A nanobody against a DUF503 domain protein

The target was a DUF503 domain-containing protein from Thermodesulfobacteriota, possibly a single domain of a longer chain. The site lay along a helix and the neighbouring strand, where hydrophobic side chains were bordered by charged and polar ones.

Target sequence: MVVGIAKIEIFFPEPNSLKSKRKILKALIHKLESQFKKISLAEVDGHDLWQKTTLGISIVGKDQKFVDSKLTSILNFIKNDGNIEIIKAEIDFISY

Starting nanobody: EVQLVESGGGLVQAGGFLRLSCELRGSTLSVNSMAWFRQAPGKEREFVAGMGSTTRYAEFVKGRFTISRDNAKSTVYLQMSSLKPEDTAIYFCARVLEGTRGPGGFTALYWGRGTQVTVSS

This is the structural model for those sequences.
């Protein structure tokens, strides 16, 4: 089995307060949890930043091809949200 | 552990040519955006060429280098011609996300080990 890990740094171009950034982020997280089943998702940094956050995502799958394909779909979904921009993303795979 | 394996580097005289290869293992090349970066001694890693929905080149290599892919071999190529001593660097293949703020509009997701290119005068 393979565990896929993604660390995604996100920029919020429009919010002018922490409250408005958190609203956009909550909406993004809800969409991700609705569209992609059996993922682990957390904000791992940037809780107090107006225009940035870092998300951590992990998934498990049968092989690296499956896990890479699913992470790619998740990254494209985030990229196409329309209210955010990805400024950095890294992925890695761990075989067990 | 996705593996990107670069090859084809070496020593070449100025004005010469090289073809770099990058094999993608553990994923499907046809659905992935790929790019080449390079790092000269004492410098930061910089974008060279990328291939996604469109093909893009850094200003400094326009007209001299061509990126291409062979999906049947899961391989991306960088054809380099008219090489100059300033092209001396370690060349890295990367799987990238297209349509981001990164160099050339790409964000590197994971990297190969790199292949050394040395251009003598």
């Amino acid at each position: 089995m393979v565990v896929g890990i993604a660390k995604i740094e996100i920029f919020f171009p429009e919010p002018n307060s922490l409250k408005s950034k958190r609203k956009i982020l909550k909406a993004l997280i809800h969409k991700l949890e609705s569209q992609f089943k059996k993922i682990s998702l957390a904000e791992v940094d940037g809780h107090d930043l107006w225009q940035k956050t870092t998300l951590g995502i992990s998934i498990v799958g049968k092989d690296q091809k499956f896990v890479d394909s699913k992470l790619t779909s998740i990254l494209n979904f985030i990229k196409n949200d329309g209210n955010i921009e990805i400024i950095k993303a890294e992925i890695d795979f761990i075989s067990y | 552990e996705v593996q990107l394996v670069e090859s084809g580097g070496g020593l070449v005289q100025a004005g010469g040519f090289l073809r770099l290869s990058c094999e993608l293992r553990g994923s499907t090349l046809s659905v992935n955006s790929m790019a080449w970066f390079r790092q000269a001694p004492g410098k930061e890693r910089e974008f060279v060429a990328g291939m996604g929905s469109t093909t893009r080149y850094a200003e400094f290599v326009k007209g001299r280098f061509t990126i291409s892919r062979d999906n049947a071999k899961s391989t991306v190529y960088l054809q380099m011609s008219s090489l100059k001593p300033e092209d001396t660097a370690i060349y890295f293949c990367a799987r990238v996300l297209e349509g981001t703020r990164g160099p050339g509009g790409f964000t590197a997701l994971y990297w190969g080990r790199g292949t050394q290119v040395t251009v003598s005068s």

Residues are numbered sequentially along each chain, without an antibody numbering scheme. Every structure here was computed and every binding outcome inferred from those models, with nothing measured.

At the start, the binder's CDR3 loop made most of the contacts. Its L97, L109 and Y110 together covered target L75, A89, I91 and F93, while its R95 and R101 formed salt bridges with target D68 and E85, respectively. CDR1 and the N-terminus met the helix around target Q64, K65 and D68. Each design below was made from, and compared with, the best one so far, called the baseline. All substitutions were in the binder.

1. E98Q/R101Y, both in CDR3, gave a large predicted loss. E98 had made a backbone hydrogen bond to target K79, and R101 had lain against target E85 in a salt bridge. Tyrosine could not supply that charge pair, a possible cause, but the variant had no reliable pose and neither substitution was tested alone.

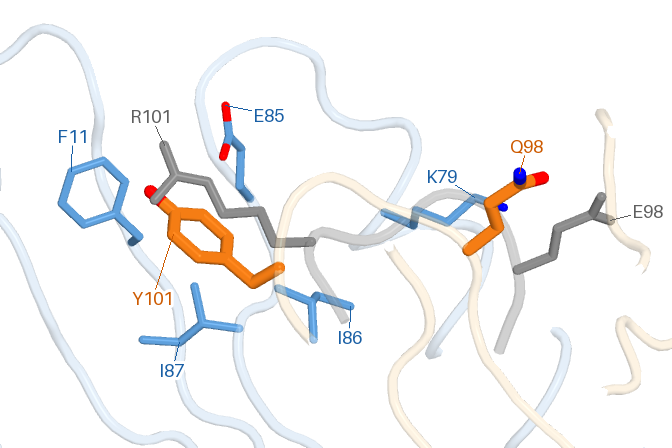
R101Y and E98Q are shown near target K79, E85 and I86, with old side chains in gray, new ones in orange and target residues in blue. Only one of the repeated predictions is pictured each time, with dashes for its possible hydrogen bonds; some don't hold up in repeat predictions, and the text doesn't count them.

2. With G26I/E98D, the modelled interface improved, and this design became the baseline. In CDR1, G26 had shared a main-chain hydrogen bond with target K65, whereas isoleucine brought a side chain that rested against target Q64. Framework V2 lost its contacts with target Q64 and F93. In CDR3, D98 preserved both the negative charge and the backbone bond to target K79. The new packing may have helped, although the two contributions could not be separated.

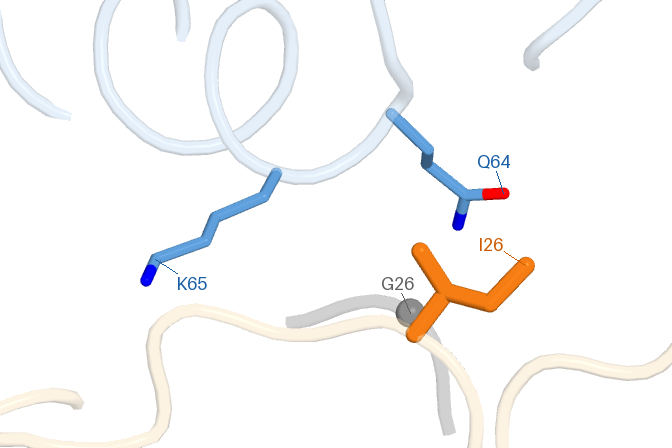
G26I is shown beside target Q64 and K65.

3. The S27T/T100D design was predicted to bind far worse. In the baseline, S27 in CDR1 only grazed target K65, and T100 in CDR3 was similarly marginal at target K79 and I86. The substitutions added a branch and a negative charge, and the binder could no longer be placed with confidence. Such slight original contacts did not explain the loss.

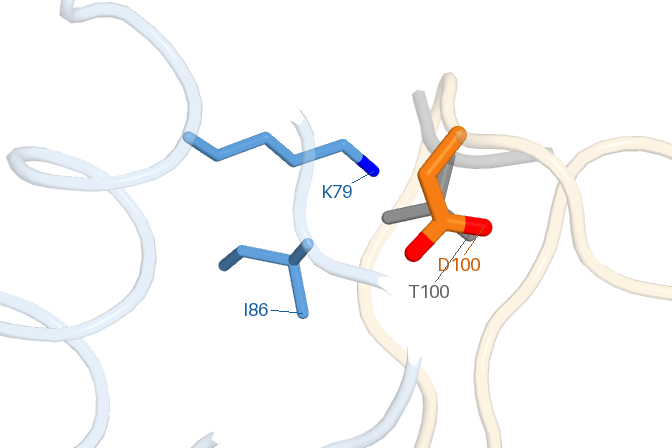
T100D is shown with target K79 and I86.

4. N32T/R95H made the modelled interface deteriorate sharply, leaving no dependable pose. N32 in CDR1 had no persistent contact, but R95 in CDR3 had paired with target D68 and hydrogen-bonded to target T72. Histidine, shorter and mostly uncharged, was probably a poor stand-in for arginine at this acidic part of the helix.

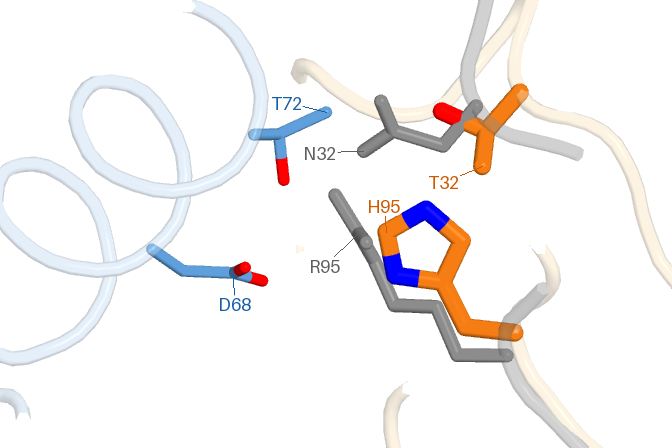
R95H and N32T appear with target D68 and T72.

5. S27Y/N32T left predicted binding essentially unchanged, and the baseline was kept. Where serine had only brushed target K65, tyrosine lay against target K65 and D68 and hydrogen-bonded to the latter. Framework Q3 gained a hydrogen bond to target Q64, while T32 made no lasting contact. The added contacts thus brought no net benefit. Tolerance of N32T here also pointed to R95H as the likelier problem in design 4.

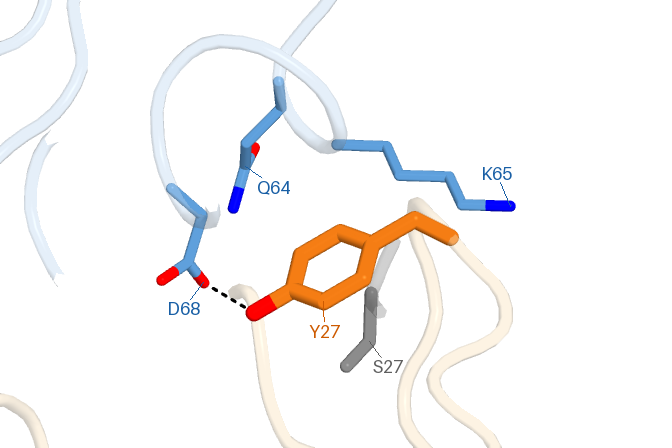
S27Y is drawn beside target Q64, K65 and D68.

6. A large predicted loss followed N32L/R95G. Position 32 had made no steady contact, whereas glycine at 95 removed the whole side chain that had engaged target D68 and T72. No trustworthy complex emerged, consistent with the arginine serving as an anchor.

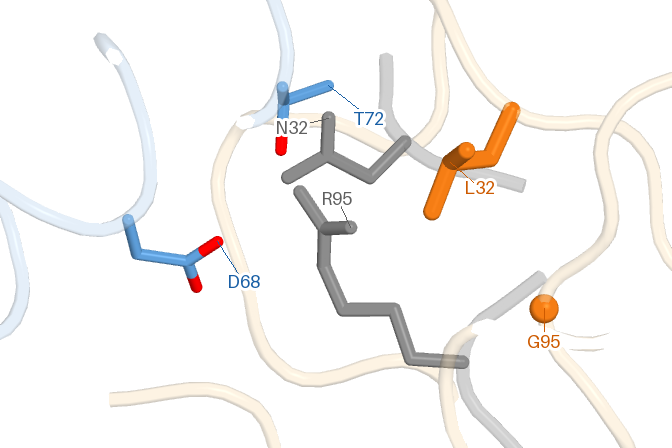
R95G and N32L are shown with target D68 and T72.

7. T100R/L109D, both in CDR3, was predicted to bind much worse. T100 had been peripheral, but L109 had nestled among target L75, A89 and I91 while its backbone hydrogen-bonded to that of I91. Burying a carboxylate among these nonpolar groups would strip away its water without offering a countercharge. That was a plausible cause, though the variant's pose was too uncertain to inspect.

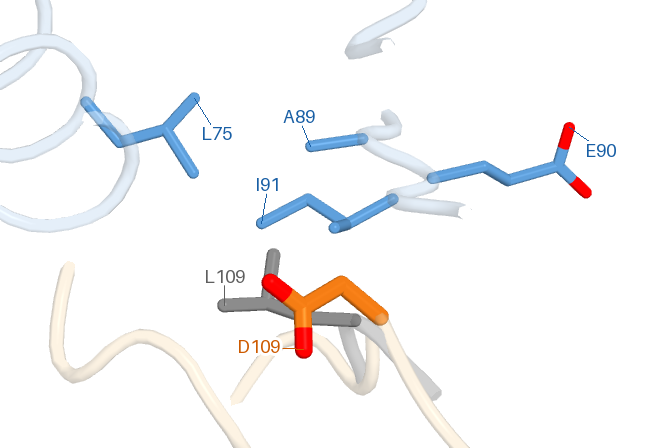
L109D is overlaid on the baseline pose among target L75, A89 and I91.

8. The modelled interface deteriorated greatly with L97S/R101K, and no convincing pose remained. In CDR3, L97 had lain against target L75 and K79, a contact that small, polar serine was ill suited to maintain. Lysine retained the charge with which R101 had engaged target E85, so the lost leucine seemed the likelier cause.

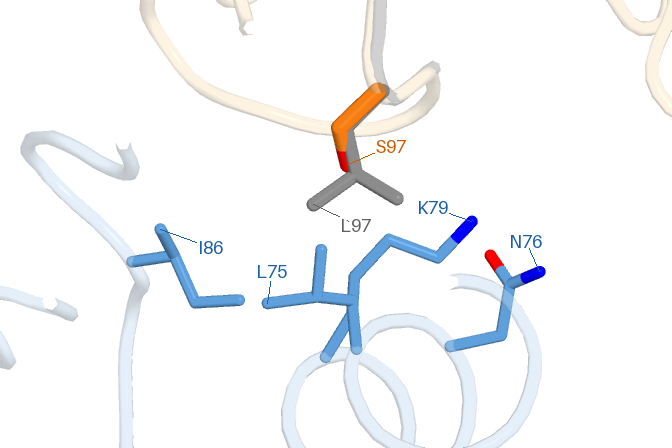
L97S is superimposed on the baseline pose near target L75, K79 and I86.

9. L97F/R101N produced a predicted loss. Phenylalanine kept the leucine's contacts with target L75 and K79 and extended to target N76 and I86. Asparagine, however, gave up the salt bridge and scarcely reached target E85. Either the broader packing failed to compensate or the ring itself fitted less well.

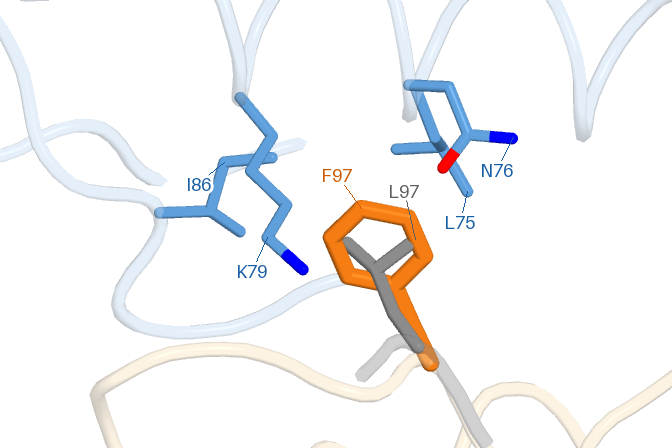
L97F is shown among target L75, N76, K79 and I86.

10. The CDR3 pair R95K/Y110D was predicted to bind worse. Lysine preserved the salt bridge to target D68 and the hydrogen bond to target T72. Aspartate at 110 still touched target I91 but lost the tyrosine's packing against target F93 and its hydrogen bond to D68, to which binder S27 now bonded. Exchanging an aromatic ring for an acid beside a nonpolar surface may have been costly, though lysine could also have contributed.

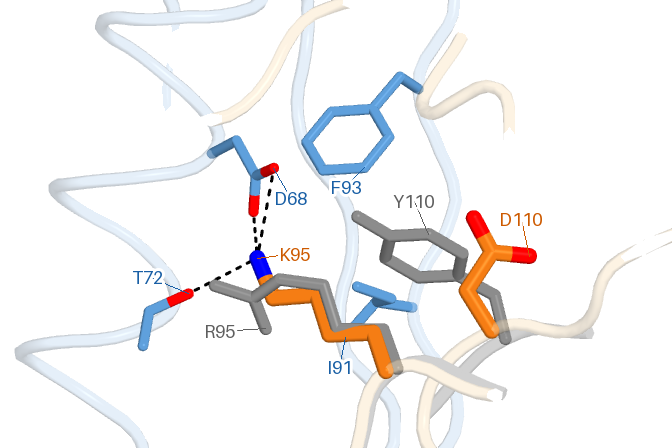
R95K and Y110D appear with target D68, T72, I91 and F93.

11. S27W/R101N brought a predicted gain and became the baseline. Tryptophan, like serine before it, only skimmed target K65, and N101 replaced the salt bridge to target E85 with a hydrogen bond. Elsewhere, binder Q3 and R25 gained hydrogen bonds to target Q64, and binder S30 gained one to target D68. Binder Y110 lost its own bond to D68 and its contact with target F93. The benefit may have come from this rearrangement. Because R101N had also appeared in design 9, its effect could not be judged apart from its partner, but the salt bridge was evidently dispensable here.

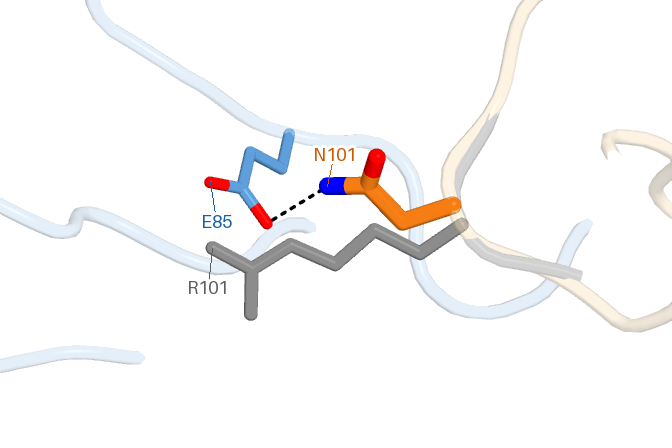
R101N is drawn next to target E85.

12. With I26Y/S30R in CDR1, the modelled interface deteriorated severely. I26 had rested on target Q64 and K65, while S30 had hydrogen-bonded to target D68 and fitted against target S69 and T72. Both replacements were larger and may have crowded the helix, although no reliable pose was available to show it.

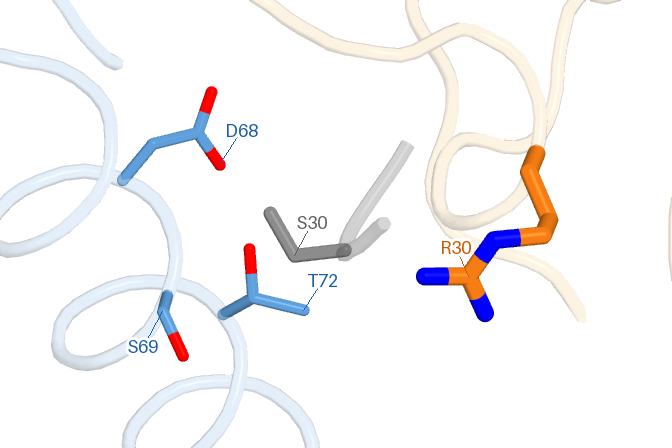
S30R is overlaid on the baseline pose beside target D68, S69 and T72.

13. R95S/L97F was predicted to bind far worse, with no well-defined placement on the target. Serine lacked the reach and charge with which R95 had held target D68 and T72, and phenylalanine enlarged the side chain that had met target L75 and K79. L97F had been compatible with a defined pose in design 9, so suspicion fell mainly on R95S.

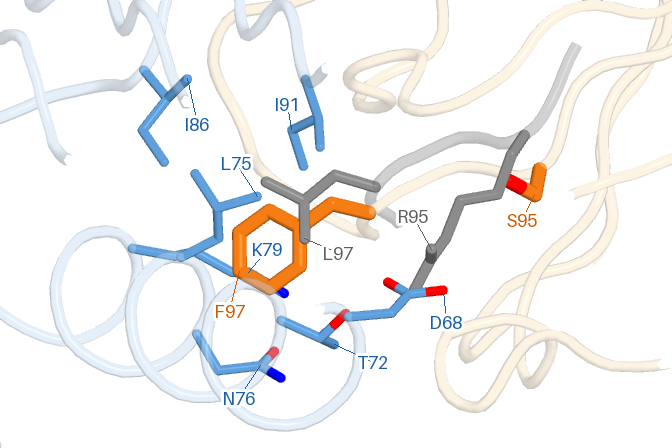
L97F and R95S are shown with target D68, T72, L75 and K79.

14. T28N/L109T led to a large predicted loss. Threonine at 109 kept the backbone bond and packing with target I91 but no longer reached target L75 or A89. In CDR1, N28 lost the contact T28 had made with target K65. Binder W27 gained packing and a hydrogen bond at target D68, while binder R25 and S30 lost their hydrogen bonds and S30 left target T72. Together with design 7, this suggested that position 109 needed nonpolar bulk as well as backbone pairing.

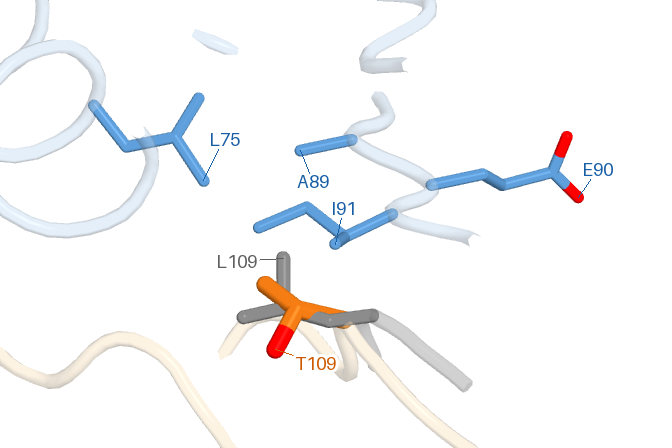
L109T is shown with target L75, A89 and I91.

15. Much worse binding was predicted for T28W/G99Y. T28 in CDR1 had lain against target K65, and G99 in CDR3 had only just reached target K79. Two large rings might have caused crowding, or the loop might have needed glycine's flexibility. Without a credible pose, the cause remained open.

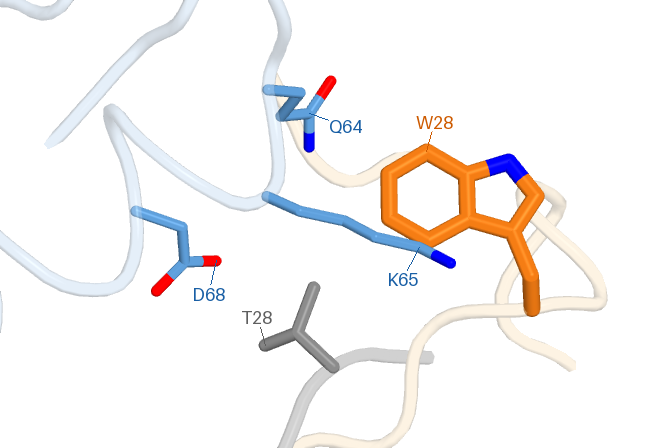
T28W is superimposed on the baseline pose near target Q64, K65 and D68.

16. S33P/L109Y improved the modelled interface and was carried forward as the baseline. Tyrosine retained the leucine's contacts with target L75, A89 and I91, including the backbone bond, and its broad ring plausibly suited this nonpolar patch. Binder W27 now lay against target D68, and binder L97 reached target I86. Framework Q3 switched its hydrogen bond from target Q64 to D68, while binder R25 and T28 lost their contacts with target Q64 and K65. P33, like the serine it replaced, made no stable contact but might have stiffened CDR1, so neither substitution could take sole credit.

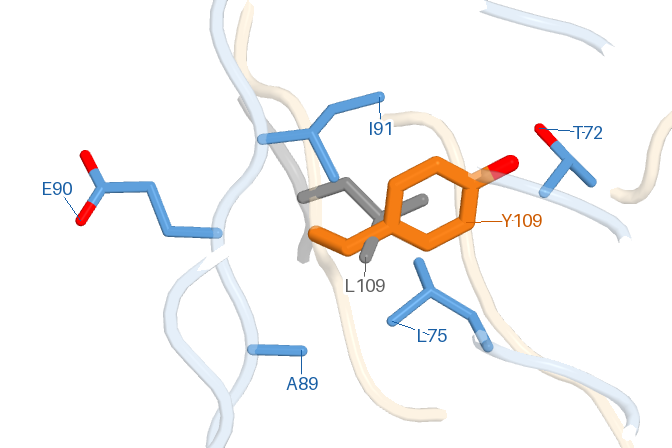
L109Y is drawn among target T72, L75, A89 and I91.

17. R95K/T100S, both in CDR3, resulted in a predicted loss. Lysine kept the salt bridge to target D68 but lost the hydrogen bond to target T72, which bonded to binder Y109 instead. Serine gave up the threonine's packing against target K79, and binder L97 lost touch with target I86. As in design 10, conserving the charge at 95 did not preserve the outcome, although lysine again came with a second substitution.

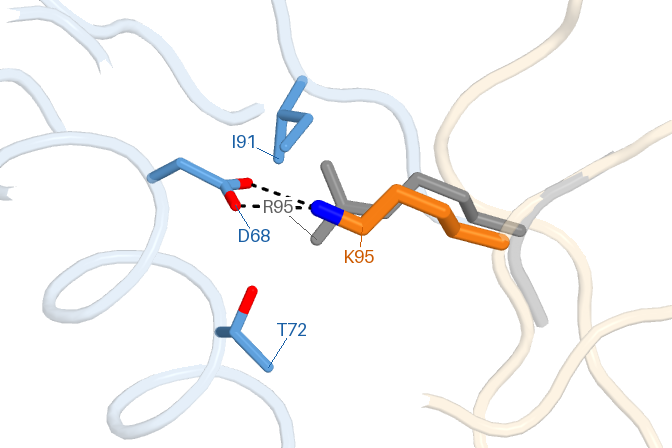
R95K is shown near target D68, T72 and I91.

The best design overall was design 16, which carried G26I/S27W/S33P/E98D/R101N/L109Y and was predicted to bind far better than the starting nanobody, with a confidently modelled interface.

Final nanobody: EVQLVESGGGLVQAGGFLRLSCELRIWTLSVNPMAWFRQAPGKEREFVAGMGSTTRYAEFVKGRFTISRDNAKSTVYLQMSSLKPEDTAIYFCARVLDGTNGPGGFTAYYWGRGTQVTVSS

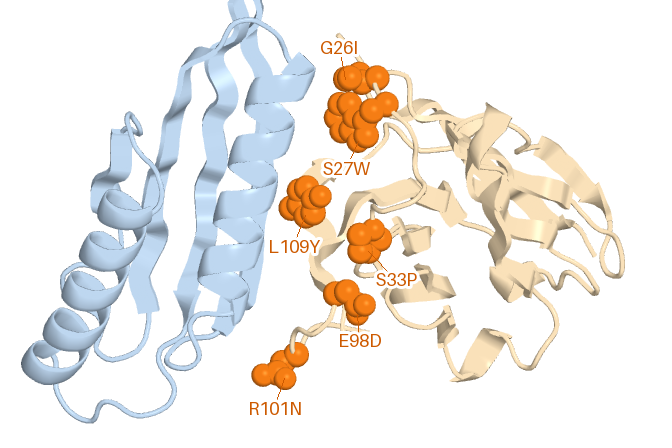
The whole final complex is shown with the target in pale blue, the binder in pale orange and the side chains that differ from the start as orange spheres.

The predictions favored a binder whose CDR3 combined a charged anchor with hydrophobic coverage. Arginine at 95 engaged target D68 and T72, and every design replacing it fared worse, less severely with lysine than with histidine, glycine or serine. Position 109 favored leucine or tyrosine, large enough to cover target L75, A89 and I91 while pairing with the strand's backbone. Binder L97, against target L75 and I86, and binder Y110, against target I91 and F93, completed the patch. Designs with small polar or acidic residues at these three positions were all predicted to bind worse.

At the margins, the models accepted more variety. In CDR1, I26 and W27 rested on target Q64 and D68, respectively, and framework Q3 hydrogen-bonded to D68. In CDR3, D98 and T100 met target K79, and neutral N101 sufficed at target E85. The predictions disfavored paired bulky replacements at binder positions 26 and 30 or 28 and 99, and they did not reward extra contacts for their own sake. Since substitutions always came in pairs, the preferences seen repeatedly, at 95 and 109, were the best supported.